The target is a DUF4873 domain-containing protein, possibly a single domain of it: MSYDGPALIGATPVRLRLAGRWEPIDGRYHWGGRVAPDPAIAQLVRAGRRDVRVTIADRSAPARLAEVDPWGGVRITGVGTPPWPAEEEDDDGAGSP

The starting design is a 92-residue minibinder: GKYTKEEALALLKETYDLIEDVAEKYGIFDDDPSGSHPLSWAELNRLTVNGKEYTFTQLLNIIENGDDKDVTDDDIADALEERKAFLKRMLQ

Structure prediction before any mutation:
Amino acid sequence: MSYDGPALIGATPVRLRLAGRWEPIDGRYHWGGRVAPDPAIAQLVRAGRRDVRVTIADRSAPARLAEVDPWGGVRITGVGTPPWPAEEEDDDGAGSP
Amino acid sequence: GKYTKEEALALLKETYDLIEDVAEKYGIFDDDPSGSHPLSWAELNRLTVNGKEYTFTQLLNIIENGDDKDVTDDDIADALEERKAFLKRMLQ
Repeated sequence: MSYDGPALIGATPVRLRLAGRWEPIDGRYHWGGRVAPDPAIAQLVRAGRRDVRVTIADRSAPARLAEVDPWGGVRITGVGTPPWPAEEEDDDGAGSP
Repeated sequence: GKYTKEEALALLKETYDLIEDVAEKYGIFDDDPSGSHPLSWAELNRLTVNGKEYTFTQLLNIIENGDDKDVTDDDIADALEERKAFLKRMLQ
């Protein structure tokens, strides 16, 4: 399952590209991907802050920031229930009951 | 050579964006390949040029600063074109 769209890291608006899978070795759902280049997020990483909260719509989850790539994007990971809904799509043309 | 610096940098970025697309499609987001997927982020985030492995950070530095005596921008761009073709096939 994947998500590509807007989010908050703390109070900072960002764009995330995320995927996830159930990991058989530890029996937990693992998720992660990349934060699109954002100077405030890159600065958090450079200042040594790793643990953040990701919010997508009205869901949030703990996450961990990792390295900054050469274009200022940041790798991000999490374990447990992911912060995105299973069927978030643009136009939301899915038949909401 | 065959590529301007600007063209090599654009190709580097384009290839990195394709790596992100492949990583999303196949759920590759960490460096610990627990055996649940054949590729790790570390493997995706590297390129072999003239028999030596480089990260994308290293490649960008070489192109921008010209500070590697063993590889040229054309060598890097040729390897990137080949990698890009491979990544596009993975996305089909």

The site lies mostly on target strands, where small A19, G20, G32 and G33 sit among charged residues such as R17, R34, E67 and R75. Target loops add P24, I25, P70 and W71. All structures and binding effects here come from computation, not from experiment.

In round 1, binder L12 in helix 1 rests against target W71. What does L12K do?

Prediction: Affinity decreases sharply, and the complex can no longer be modelled with confidence. A charge is probably a poor substitute for leucine against an aromatic ring. The start remains the baseline, the best design so far, on which each new swap is made.

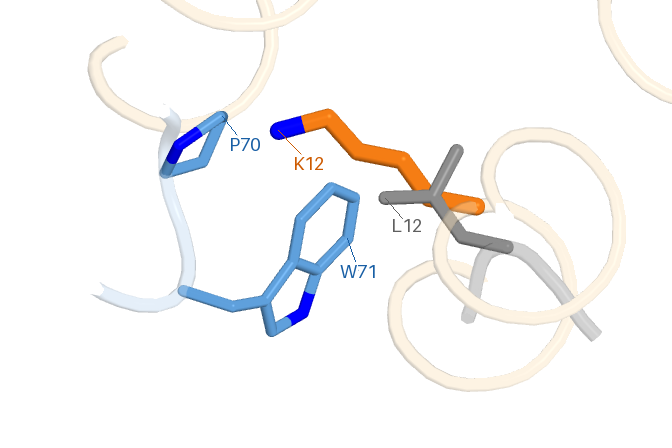
L12K beside target P70 and W71, with the old side chain gray, the new one orange and target residues blue. Each close-up shows one of several predicted models, with close polar atoms joined by dashes; the text goes by what most predictions agree on, which may be fewer bonds.

Binder loop residue S34 hydrogen-bonds to target E23. How does S34W fare in round 2?

Prediction: Affinity is essentially unchanged. The tryptophan lies against target D26 and H30, perhaps trading one modest interaction for another.

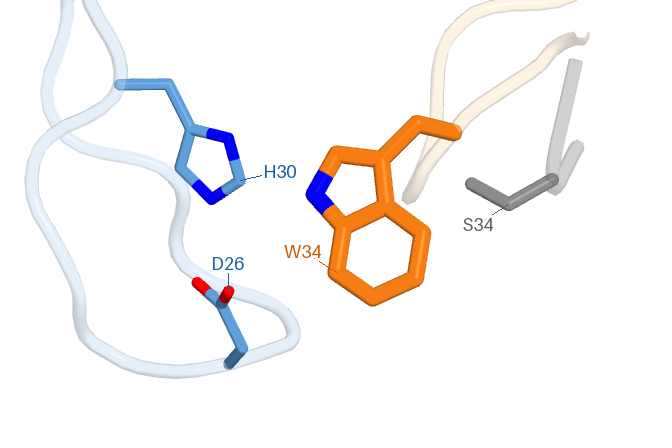
S34W near target D26 and H30, with the old binder overlaid on the new pose.

Binder loop residue D31 forms a salt bridge with target R75, while L60 in helix 3 touches target P70. What comes of D31H+L60Y in round 3?

Prediction: This is expected to be a much stronger binder, and it becomes the baseline. H31 only grazes target E67, whereas Y60 contacts both target P70 and W71. Aromatic packing is a plausible reason, though neither swap is tested alone.

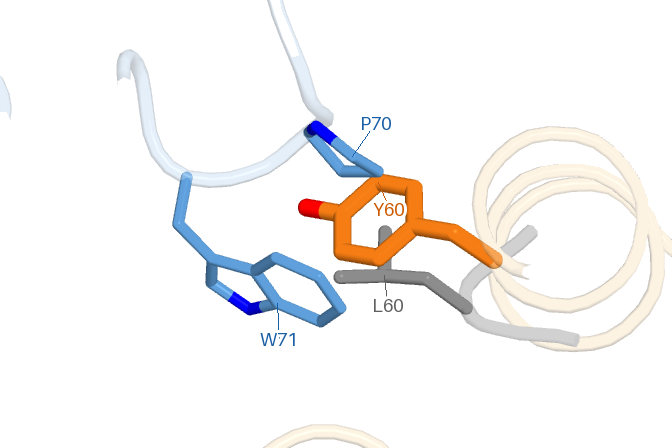
L60Y beside target P70 and W71.

Round 4 changes that tyrosine along with helix 1 residue K13, which lies against target W71. What follows from K13S+Y60I?

Prediction: Affinity falls steeply. S13 still reaches target W71, but I60 touches only target P70. Smaller side chains may cover this loop less well, though their shares of the loss cannot be separated.

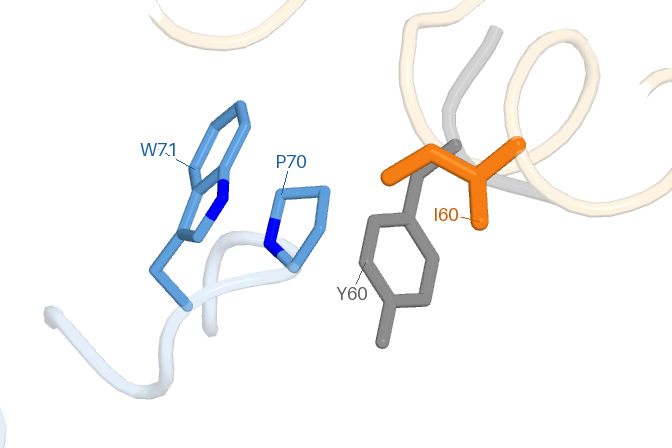
Y60I beside target P70 and W71.

Binder loop residue F29 spreads over target A19 to R21 and H30 to G32, and W41 in helix 2 leans on target R75. How does F29N+W41D do in round 5?

Prediction: A weaker binder is expected. N29 keeps target H30 and W31, hydrogen-bonding to the H30 backbone, while D41 finds no lasting partner. Losing both rings probably costs more packing than that bond repays.

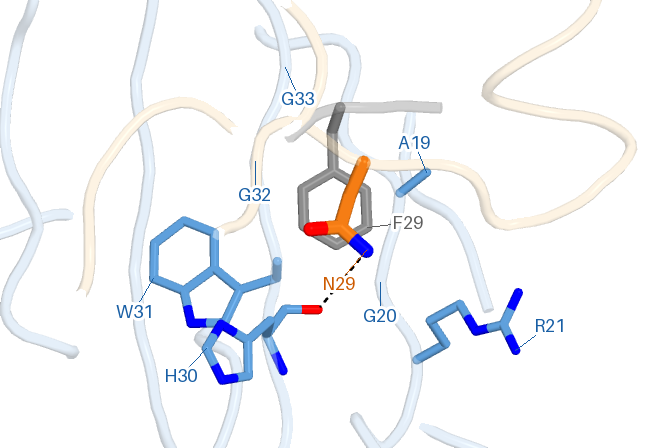
F29N among target A19 to R21 and H30 to G33.

Round 6 returns to binder W41 and its contact with target R75. What about W41F?

Prediction: Affinity stays about level, so tryptophan is kept. F41 also lies against target R75, suggesting that a smaller ring can serve here.

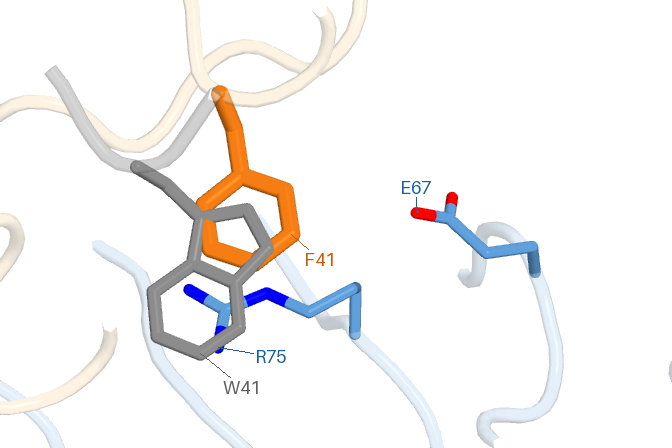
W41F beside target E67 and R75.

Binder K13 rests on target W71. What happens with K13L in round 7?

Prediction: Affinity decreases greatly. L13 still touches target W71, so the contacts do not explain the loss.

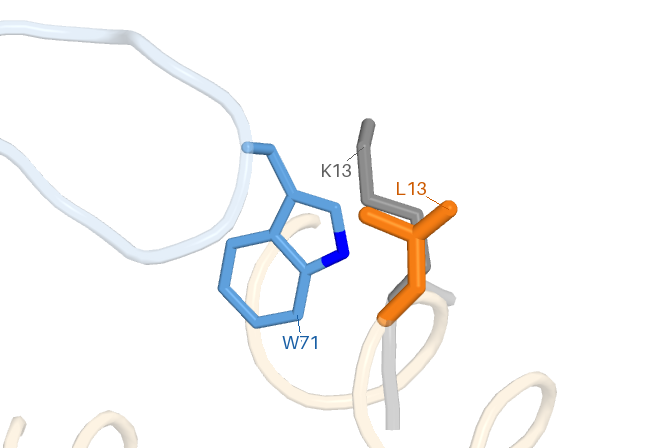
K13L beside target W71.

Round 8 revisits binder S34, hydrogen-bonded to target E23. What does S34R bring?

Prediction: Affinity hardly moves. The arginine just brushes target I25 and forms no salt bridge with target E23, so the serine's bond appears dispensable.

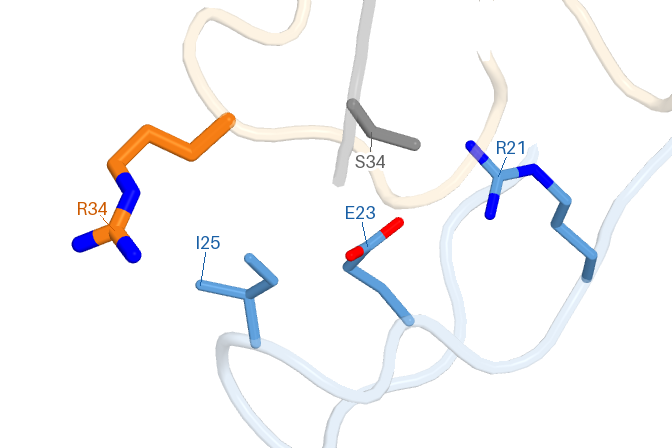
S34R near target R21, E23 and I25.

In the same binder loop, S36 touches target P24. How does S36R compare in round 9?

Prediction: Binding is expected to be about as strong as the baseline's. R36 lies against target I25 instead, which may be an even exchange.

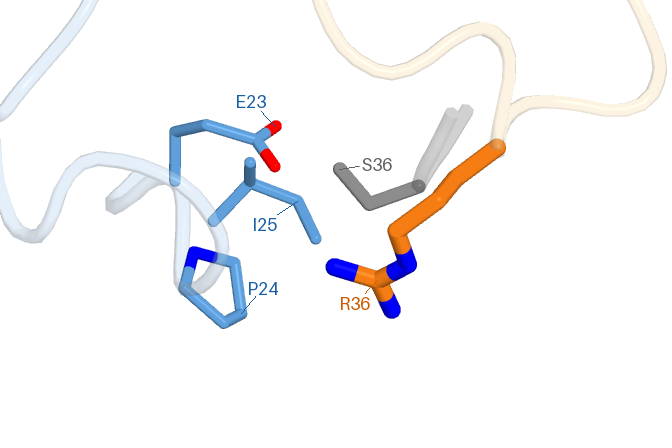
S36R near target E23, P24 and I25, with the old binder overlaid on the new pose.

Binder E20 in helix 1 contacts target R34 and makes a salt bridge with target R75. What does E20F do in round 10?

Prediction: Affinity increases, and E20F joins D31H+L60Y in the baseline. The ring settles against target G33, R34 and R75. Glycine leaves room and arginines offer broad surfaces, so the packing probably outweighs the lost salt bridge.

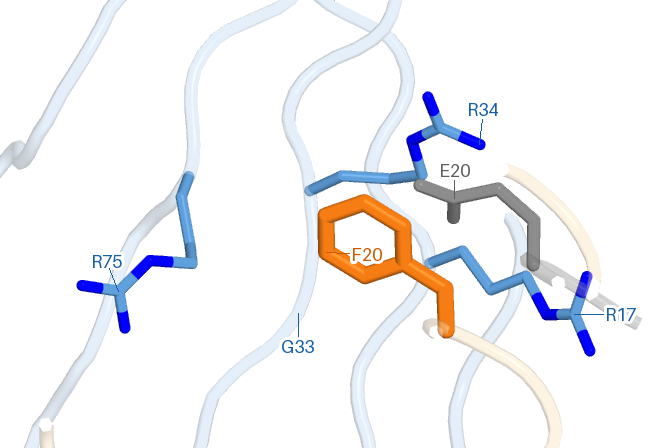
E20F among target R17, G33, R34 and R75.

Binder W41 now hydrogen-bonds to target E67 as well as leaning on target R75. Where does W41Y lead in round 11?

Prediction: Affinity decreases. Y41 keeps both interactions, leaving no clear local explanation. Elsewhere, binder G27 loses its backbone hydrogen bond to target R21, but that alone need not be the cause.

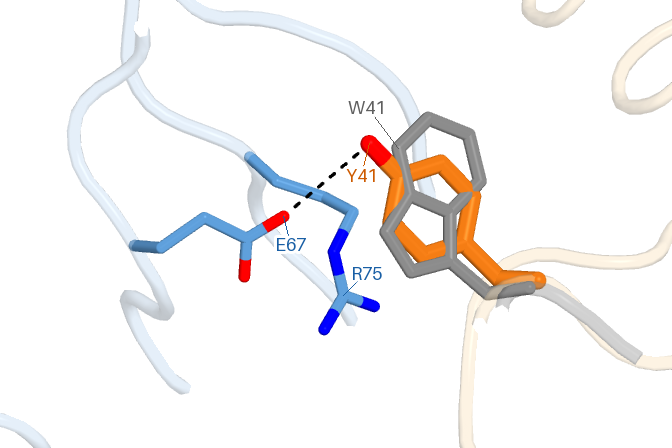
W41Y beside target E67 and R75.

Round 12 changes the same tryptophan together with helix 1 residue D21, the salt-bridge partner of target R17. What results from D21P+W41K?

Prediction: This should be a far weaker binder. P21 hardly reaches target R17, and K41 puts a positive charge near target R75. Binder F20 also slips off target R34 and R75. Charge repulsion and a helix disturbed by proline could both contribute.

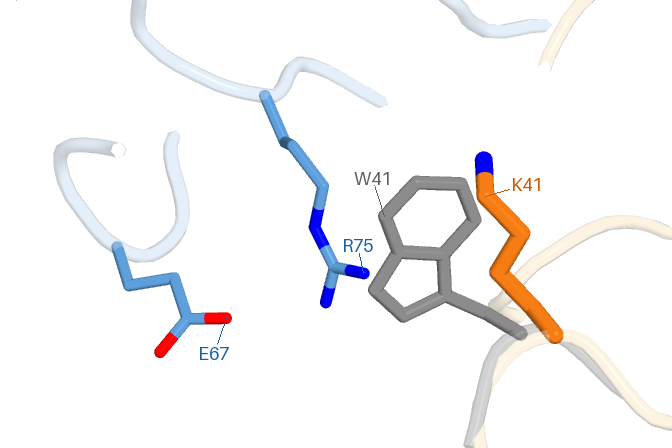
W41K beside target E67 and R75.

In the current baseline, binder S34 only skims target R21 and E23. What does S34R do here, in round 13?

Prediction: There is no appreciable change in affinity. The arginine makes only glancing contact with target I25 and D26, apparently adding as little as it removes.

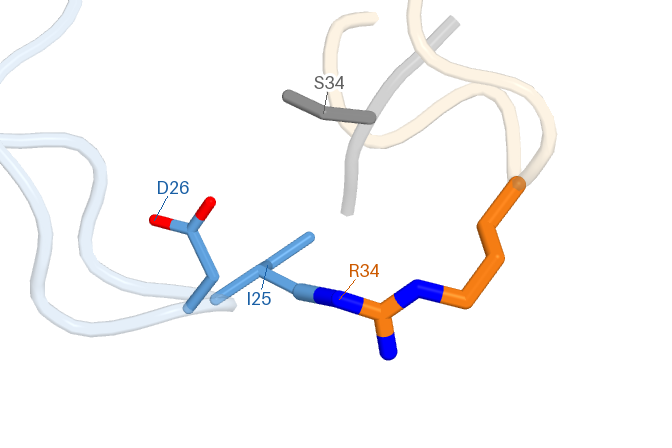
S34R near target I25 and D26, with the old binder overlaid on the new pose.

Binder Y16 in helix 1 lies against target R34, D69 and W71. How does Y16A fare in round 14?

Prediction: Affinity goes down. Of those partners, A16 retains only W71, probably because a methyl group cannot span the surface that the ring covers.

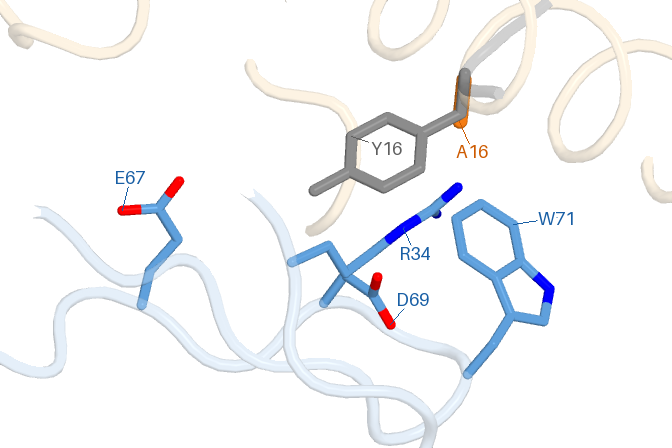
Y16A among target R34, E67, D69 and W71.

Binder F29 covers the target patch around A19 and G32, while W41 engages target E67 and R75. What does round 15 show for F29L+W41D?

Prediction: Affinity drops by a wide margin. L29 keeps target H30, W31 and G32 but loses A19, G20 and a backbone hydrogen bond to R75. D41 forms a salt bridge with target R75, which seemingly cannot make up for the missing rings.

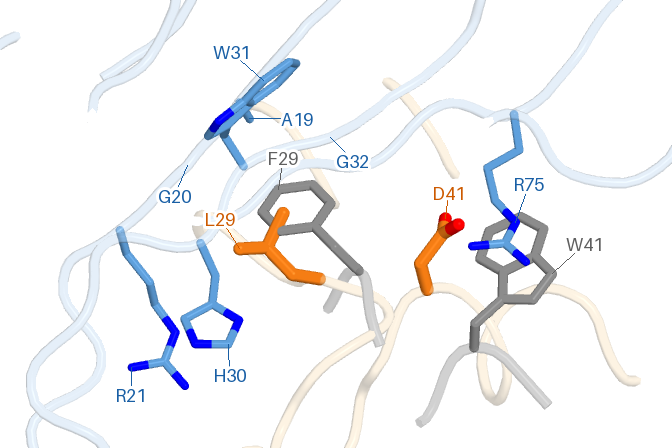
F29L+W41D among target A19 to R21, H30 to G32 and R75.

Binder Y16 contacts target R34, D69 and W71, and binder loop residue H37 hydrogen-bonds to target R21. What about Y16F+H37E in round 16?

Prediction: The variant is expected to be a weaker binder. F16 keeps target D69 and W71 but leaves R34, and E37 holds no persistent contact despite its charge being opposite to that of target R21. Either loss could be responsible.

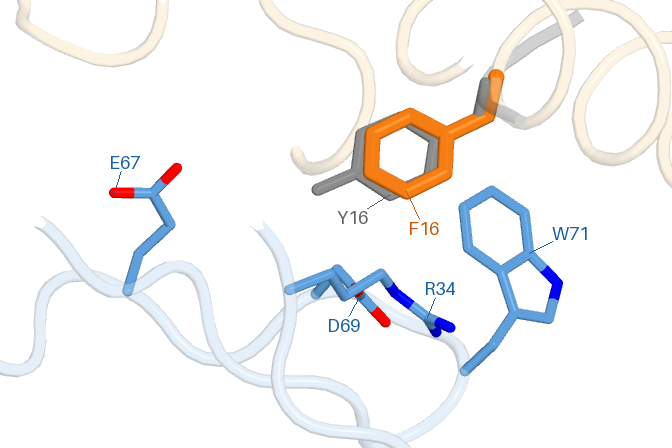
Y16F among target R34, E67, D69 and W71.

Binder loop residue D30 hydrogen-bonds to target H30. What does D30E do in round 17?

Prediction: Affinity increases, and the swap enters the baseline. E30 keeps the bond and also lies against target H30, while binder I28 and S34 gain contacts with target R21. The extra methylene may let the loop settle more closely, although some contacts elsewhere are lost.

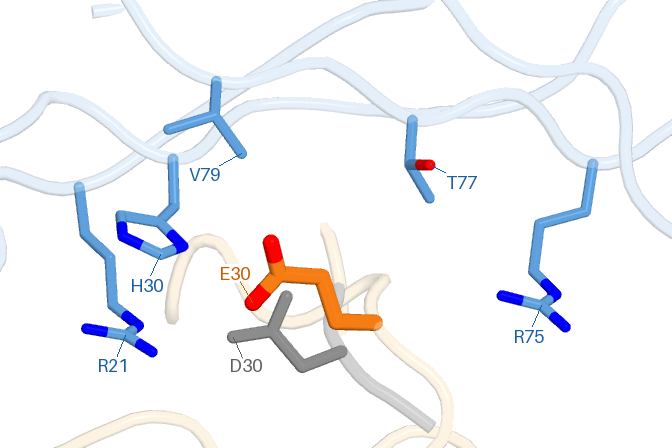
D30E among target R21, H30, R75, T77 and V79.

Binder D17 in helix 1 lightly touches target R34, and binder loop residue G35 grazes target E23 and I25. How does D17P+G35L fare in round 18?

Prediction: A large decrease in affinity follows. P17 just reaches target R17 and L35 rests on target E23, while binder E30 loses target H30 and binder I28 loses target R21. Proline may distort the helix, and replacing glycine may reshape the loop.

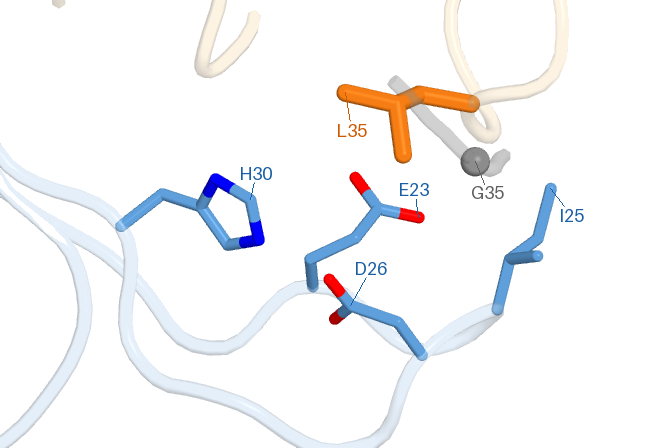
G35L near target E23, I25, D26 and H30.

The best design carries E20F+D30E+D31H+L60Y and is expected to be a much stronger binder than the start, with a confidently modelled interface: GKYTKEEALALLKETYDLIFDVAEKYGIFEHDPSGSHPLSWAELNRLTVNGKEYTFTQLYNIIENGDDKDVTDDDIADALEERKAFLKRMLQ

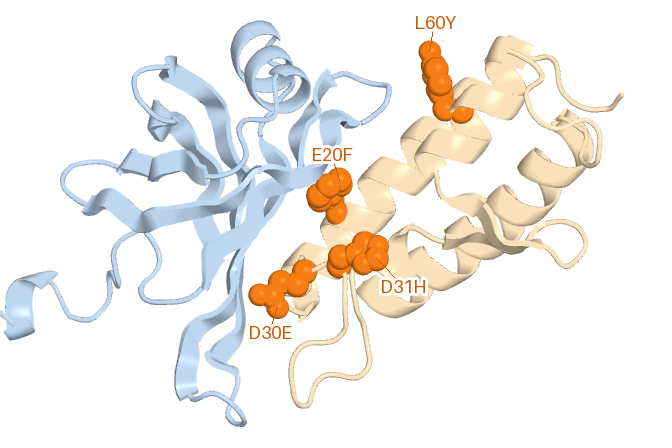
The whole final complex, with the target pale blue, the binder pale orange and side chains that differ from the start as orange spheres.

What, then, does this target want? The predictions favor aromatic side chains across much of the interface: binder F20 against target R34, Y16 against target D69 and W71, and, on evidence from paired swaps, F29 over target A19 and G32 and Y60 on target P70 and W71. Binder position 41, beside target R75, does about equally well with tryptophan or phenylalanine, while tyrosine falls short of tryptophan on a later baseline.

They also favor keeping binder L12 and K13 against target W71, and glutamate over aspartate at binder position 30, facing target H30. Binder D21 and E24 keep their salt bridges to target R17, though neither is tested alone. Binder positions 34 and 36 accept larger residues with no predicted gain.

The predictions argue against lysine at binder position 12, leucine at 13 and alanine at 16. With less certainty, since the swaps come in pairs, they also argue against a charge at 41, losing the ring at 29 or 60, proline in helix 1, leucine in place of G35, and the combination Y16F+H37E.